# Designing a nanobody against a helical face of CheE

A glycine sits within a helix on the chemotaxis protein CheE from Brevundimonas sp., leaving a gap where its neighbors have side chains. Around it lie leucines and threonines, with charged residues at the edges of the site. The binder is a 120-residue nanobody. All structures and binding effects here are calculated, with nothing measured.

Target sequence: MSAVRKIYRTSPLAEKMAEPGGITVEEALTQAEAGLASHYDEAMATIRQRLSRLEYLAAEQRPETTAEVYAVAEKLLDLAGFFDTGPLHPAVSSLCDITDHMLHAGRWNWEAVTLHVTAMRLILEGGCRDDAASITLLQGLSRLTGHLRQERPAGA

Starting nanobody: QVKLQQSGGGLVQPGGSLRLSCAASESISGVNYAGWYRQAPGNQRELVATISKDGNTFYADSVKGRFTISRDNAKNTVYLQMNNLEPGDTAVYYCNLLRIGEDELFKLYWGQGTQVTVSS

Predicted complex (target, then binder):
Amino acid sequence: MSAVRKIYRTSPLAEKMAEPGGITVEEALTQAEAGLASHYDEAMATIRQRLSRLEYLAAEQRPETTAEVYAVAEKLLDLAGFFDTGPLHPAVSSLCDITDHMLHAGRWNWEAVTLHVTAMRLILEGGCRDDAASITLLQGLSRLTGHLRQERPAGA
Amino acid sequence: QVKLQQSGGGLVQPGGSLRLSCAASESISGVNYAGWYRQAPGNQRELVATISKDGNTFYADSVKGRFTISRDNAKNTVYLQMNNLEPGDTAVYYCNLLRIGEDELFKLYWGQGTQVTVSS
Repeated sequence: MSAVRKIYRTSPLAEKMAEPGGITVEEALTQAEAGLASHYDEAMATIRQRLSRLEYLAAEQRPETTAEVYAVAEKLLDLAGFFDTGPLHPAVSSLCDITDHMLHAGRWNWEAVTLHVTAMRLILEGGCRDDAASITLLQGLSRLTGHLRQERPAGA
Repeated sequence: QVKLQQSGGGLVQPGGSLRLSCAASESISGVNYAGWYRQAPGNQRELVATISKDGNTFYADSVKGRFTISRDNAKNTVYLQMNNLEPGDTAVYYCNLLRIGEDELFKLYWGQGTQVTVSS
């Protein structure tokens, strides 16, 4: 429960569920919270599966799979952004941003992908906590992407 | 440039024990993470265990309670103690070190791998 974002809002559904023979507003909110917690567990399982796919692609490093890396990262970001995944969210966002950049620039760096998925695995297995270790990983990713975006000037 | 030298693998019967070692050519006191991965035939490489600079550990569910990762900064060595081994633990085991430095960015170093075979 504690890892689920508070995305509740007052809605007509809550009012309708207070009909005769139904449940109270408080009961409806409790049931909605339980449903979100169940979706969180399913989302985390999917996140783990997609991370495993990224790790596989990073290990194989086939040139024809670079677009797939971006596509899987983007789908992972949807889940990491919607649910409260702590420092996993910015790590996945960094991967999406840098792979999109590399595809458009026509320069692909598998080491950057490998380091991102390694950091994401460590954050995930560390419990997605905002601790010193996760902060250090995110700072490392920020410096890595900053370096990659500093392309040599044309004609240099 | 860090060189990682692995040792301690081999053939063992189910229920047996092995201790894997990973000796670094440089100090590991500043290394942010040390870890063990394994790769069985036909499978992708998977994370087995990690230990952070602060001593926090993680273990894959398949090895919890049987494996223990440790690091000895004085010996610049990372260990994986493997107890109650099962045939499913048969794999090539790799250690790695992750160093996060300002001037070097991320640096990920891998050991050469050591075979562990659990066979009756």

Numbering runs sequentially along each chain, without an antibody scheme. Initially, binder Y33 (CDR1) and T50 (CDR2) rest on target L122, and F58 (CDR2) on target E125. In CDR3, I100 covers target T136 and L137, while F106 meets target L115, L141 and the glycine, G140. Each step is compared with the baseline, the best design so far.

## Step 1: F58Y + L98M + I100F

This combination outperforms the start in silico and becomes the baseline. Binder Y58 adds a hydrogen bond to target E125 through its new hydroxyl. In CDR3, M98 packs against target T118 and L137, which leucine only grazes, and F100 shifts from target T136 and L137 to G140 and R143. A flat ring plausibly suits the opening above a glycine, but this step cannot apportion credit.

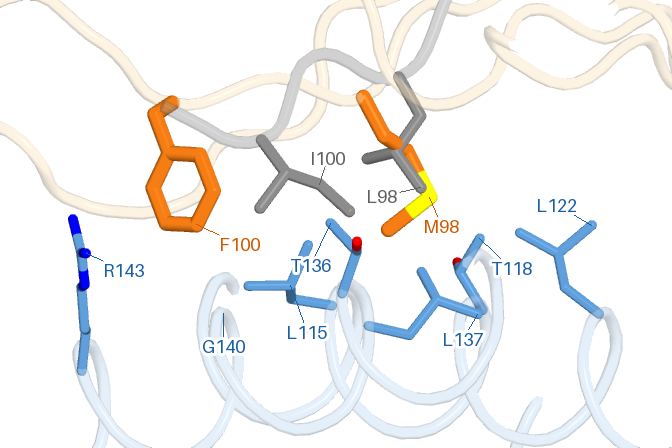
I100F and L98M near target T118, L137, G140 and R143, with old side chains gray, new ones orange and target residues blue. Dashes in these pictures mark polar contacts in a single prediction; a bond that most other predictions lack is treated as absent in the text.

## Step 2: M98L

Restoring leucine improves predicted binding, and the reversion is kept. Binder residue 98 gives up its packing on target T118 and L137 and only brushes L115, L122 and L137. The contacts do not explain the gain, but methionine is evidently not the source of the earlier improvement.

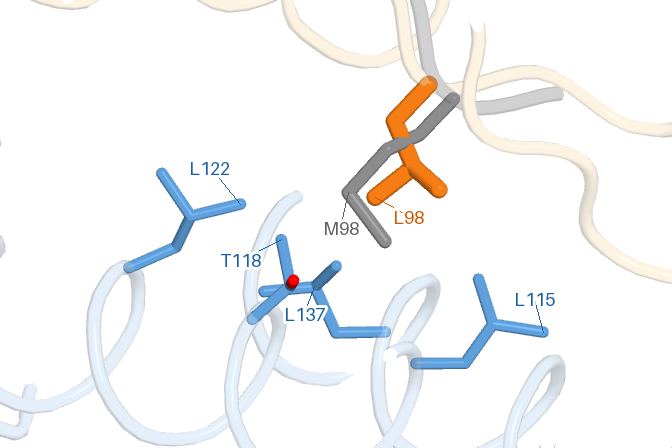
M98L beside target L115, T118, L122 and L137.

## Step 3: E104D

Predicted binding is essentially unchanged, so E104 stays. This CDR3 residue hydrogen-bonds to target R143 through its own backbone, which a shorter acidic side chain leaves intact.

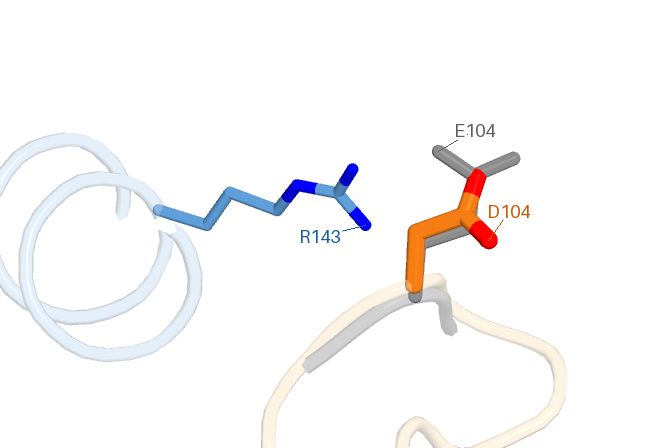
E104D next to target R143.

## Step 4: N32L

N32L scores level with the baseline and is not adopted. In CDR1, leucine packs on target T136, which asparagine hardly reaches. Meanwhile binder F106 exchanges target T136 for L141, so the contacts may simply be redistributed.

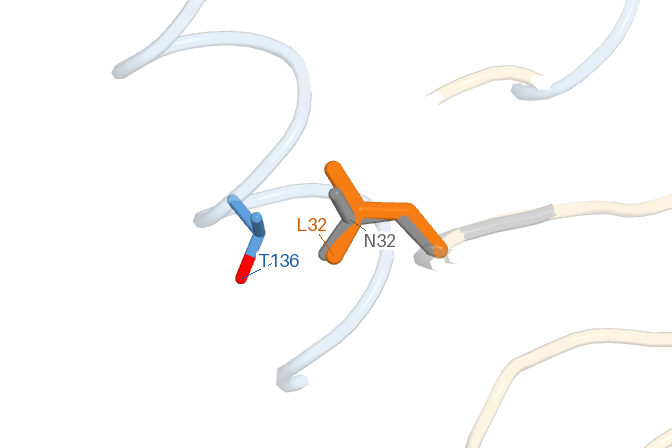
N32L next to target T136.

## Step 5: N32L + F106L

The calculation favors this pair, which becomes the baseline. Binder L32 now covers target T136 and L137. L106 keeps target L115 and G140 but releases T136 and L137, both contacted by the phenylalanine. Since N32L alone is neutral, F106L appears to make the difference, at least alongside L32. The smaller side chain may leave room for CDR1 to settle.

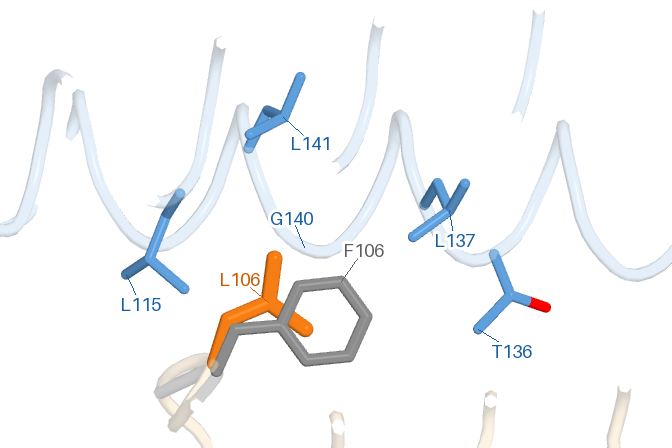
F106L among target L115, T136, L137, G140 and L141.

## Step 6: L32F + Y58N + L106V

The variant scores below the baseline. Binder F32 and V106 retain their predecessors' partners, whereas N58 makes only glancing contact with target E125, where tyrosine packs. Losing that ring is a plausible cause, though valine may also fill its space less well.

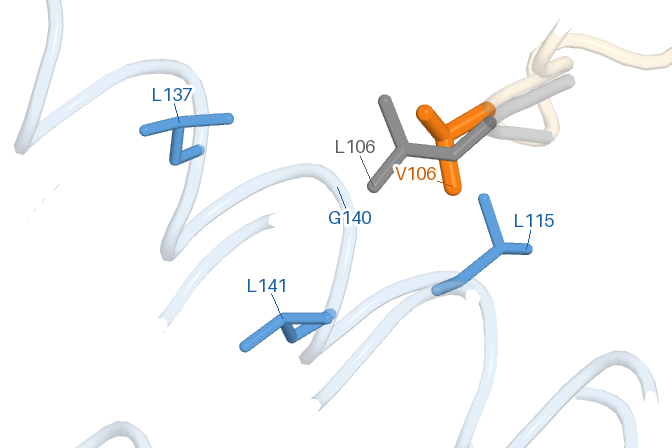
L106V near target L115, L137, G140 and L141.

## Step 7: D54V + L98F + L105T

These substitutions are predicted to weaken binding. Binder F98 reaches target L115, T118, A119, L122 and L137, but neighboring L32 loses target L137, perhaps through crowding. In CDR3, T105 abandons leucine's packing on target R143 and H147. In CDR2, V54 loses aspartate's faint contact with target A132 and A133. Any of these could contribute.

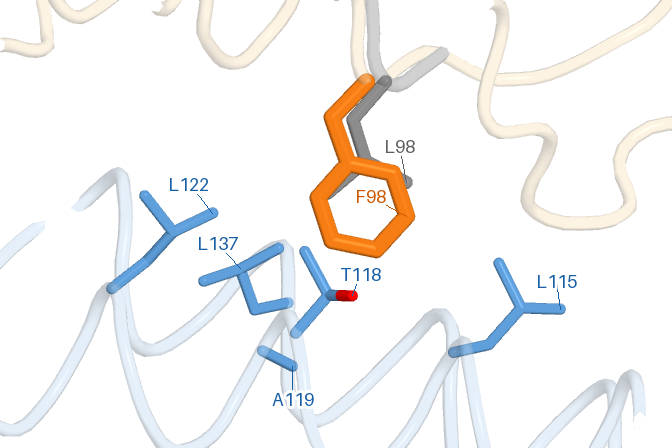
L98F facing target L115, T118, A119, L122 and L137.

## Step 8: Y58N + L106R

This pair falls far below the baseline in silico. No reliable bound arrangement emerges, so new contacts cannot be described. The substitutions remove the binder's ring from target E125 and put a long, charged side chain where leucine meets target L115 and G140. Y58N also appears in the milder decline of step 6, which casts suspicion on arginine without isolating it.

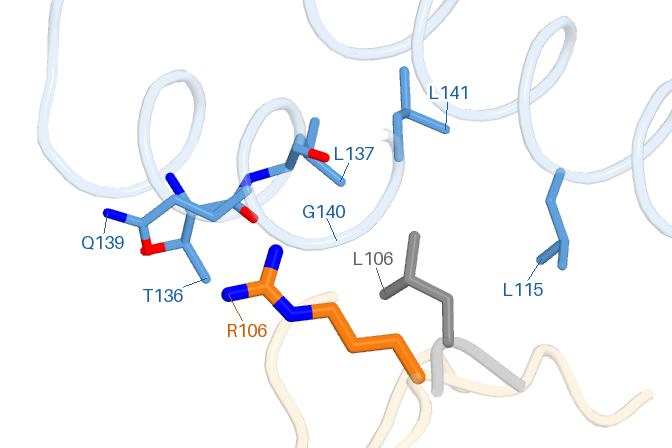
L106R, with the variant overlaid on the earlier design's pose, near target L115, L137, G140 and L141.

## Step 9: T50V + F100V + E104K

Predicted binding is sharply reduced. Binder V50 still rests on target L122, but V100 only skims T136, giving up the ring's coverage of G140 and R143. K104 packs against target R143 without the earlier backbone hydrogen bond and brings like charges together. Both CDR3 changes are reasonable suspects.

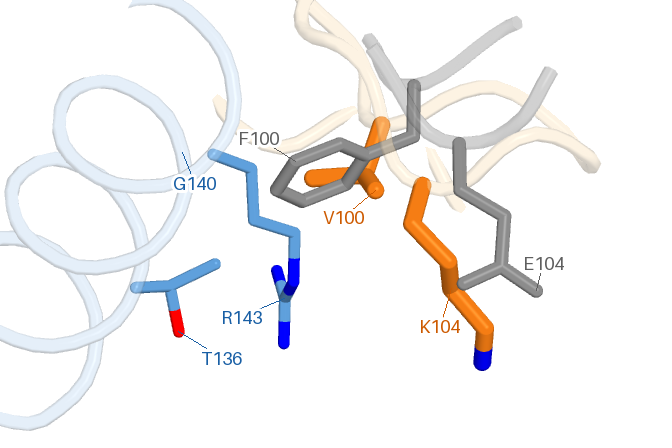
F100V and E104K near target T136, G140 and R143.

## Step 10: E104D

On the updated baseline, E104D again makes no appreciable difference to the prediction and is left out. The binder's backbone bond to target R143 persists with either acid.

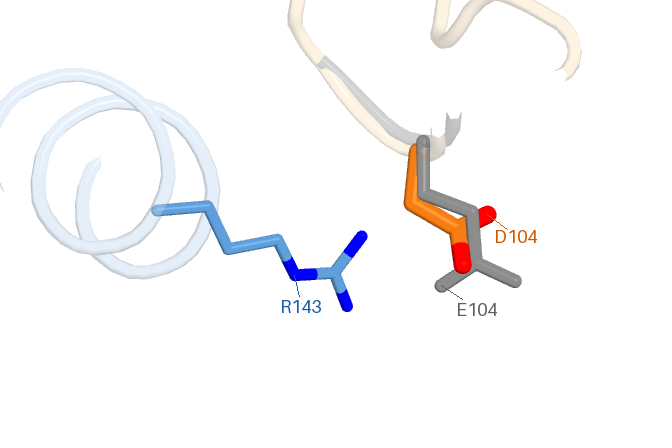
E104D alongside target R143.

## Step 11: L108F

L108F is strongly disfavored by the calculation. The CDR3 leucine touches target T118, and phenylalanine extends to T114 and L115 as well. However, framework Q44 loses its hydrogen bond to the backbone of target S52, framework L47 leaves target R121, and binder L106 leaves target L115. The larger ring seems to gain local contact by displacing other parts of the nanobody.

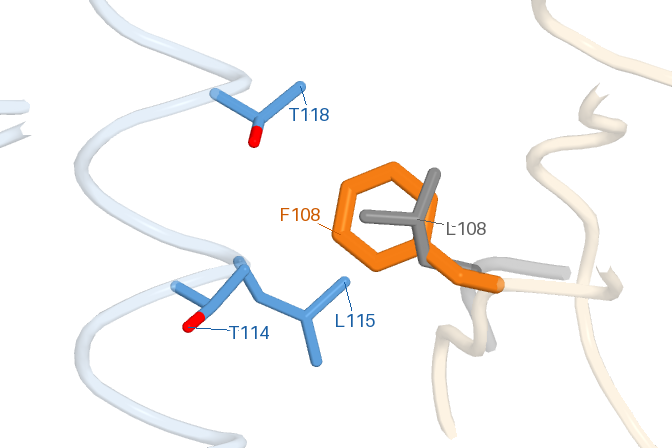
L108F against target T114, L115 and T118.

## Step 12: Y33P

Proline underperforms by a wide margin in silico. Binder Y33 spans target L122, A133 and L137, while P33 reaches only L122. The lost hydrophobic coverage likely matters, and proline may also distort the CDR1 backbone.

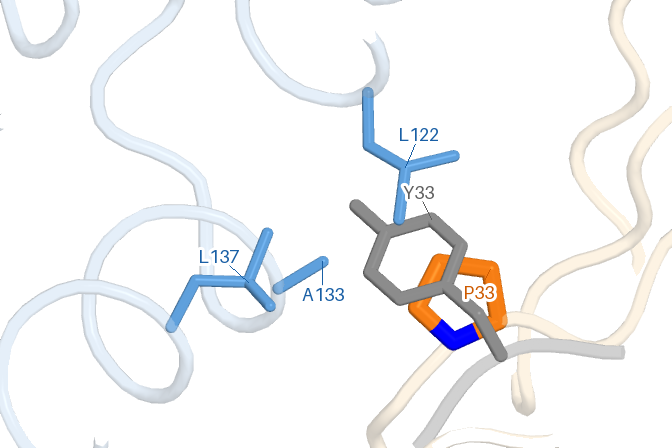
Y33P near target L122, A133 and L137.

## Step 13: S52R

This CDR2 substitution leaves predicted binding about the same and is not retained. Where binder S52 just brushes target A133, arginine packs on it and forms a salt bridge with target D131. Binder L32 loses target L137, however. That loss, or the cost of stripping water from the charges, may offset the gain.

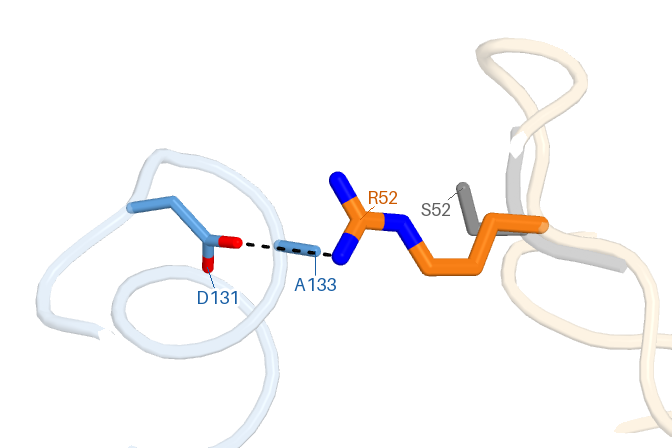
S52R beside target D131 and A133.

## Step 14: T50N + L105S

The pair scores below the baseline. Binder N50 keeps threonine's contact with target L122, but S105 no longer holds against target R143 and H147. As in step 7, a small polar residue at 105 accompanies a decline, although neither step tests it alone.

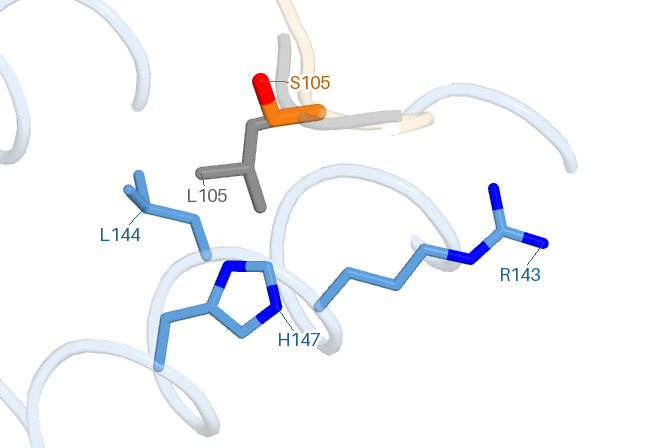
L105S near target R143, L144 and H147.

## Step 15: Y58T + L106N

These substitutions are predicted to weaken binding greatly. Binder T58 scarcely reaches target E125. N106 keeps target L115 and G140 as partners but sets a polar amide against a nonpolar patch. Binder F100 and E104 also lose target R143, suggesting that the disturbance spreads along CDR3.

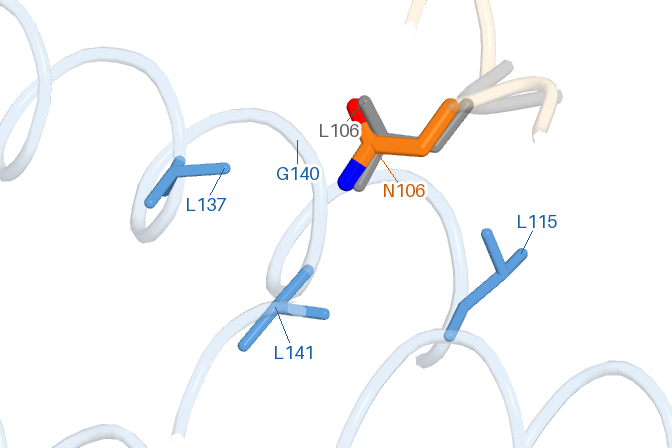
L106N among target L115, L137, G140 and L141.

## The resulting design

The best design comes from step 5 and carries N32L + F58Y + I100F + F106L. It far outperforms the start in silico, with a confidently modelled interface.

Final nanobody: QVKLQQSGGGLVQPGGSLRLSCAASESISGVLYAGWYRQAPGNQRELVATISKDGNTYYADSVKGRFTISRDNAKNTVYLQMNNLEPGDTAVYYCNLLRFGEDELLKLYWGQGTQVTVSS

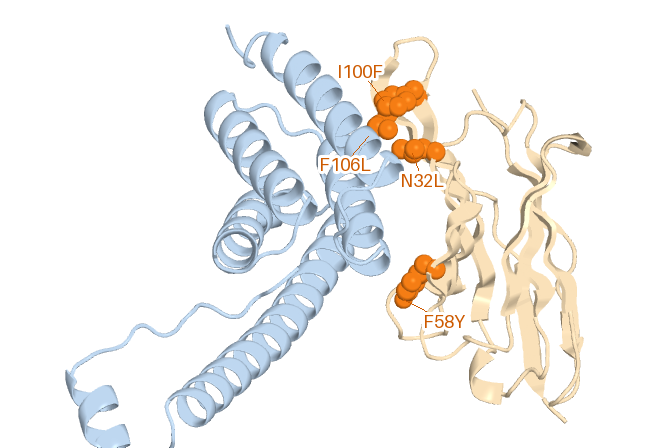
The whole final complex, with the target pale blue, the binder pale orange and side chains that differ from the start as orange spheres.

## What the predictions favor against CheE

The calculations favor well-fitted hydrophobic coverage of target L115, L122, L137 and G140. Binder Y33 is preferred over proline, and leucine is preferred over methionine at 98, over phenylalanine at 108 and, alongside L32, over phenylalanine at 106.

Evidence from combined substitutions supports an aromatic ring at binder 100 over target G140, tyrosine at 58 against target E125, and leucine at 105 along target R143 and H147. Either acid serves at binder 104, whose backbone bonds to target R143. Framework Q44 and L47 complete the modelled interface at target S52, Y56, R121 and E125.

The predictions argue against proline at 33 and extra bulk at 108. Less directly, they disfavor polar or charged residues at 106 and small side chains at 58, 100 and 105. An added contact, even a salt bridge, need not improve predicted binding when existing packing is lost along with it.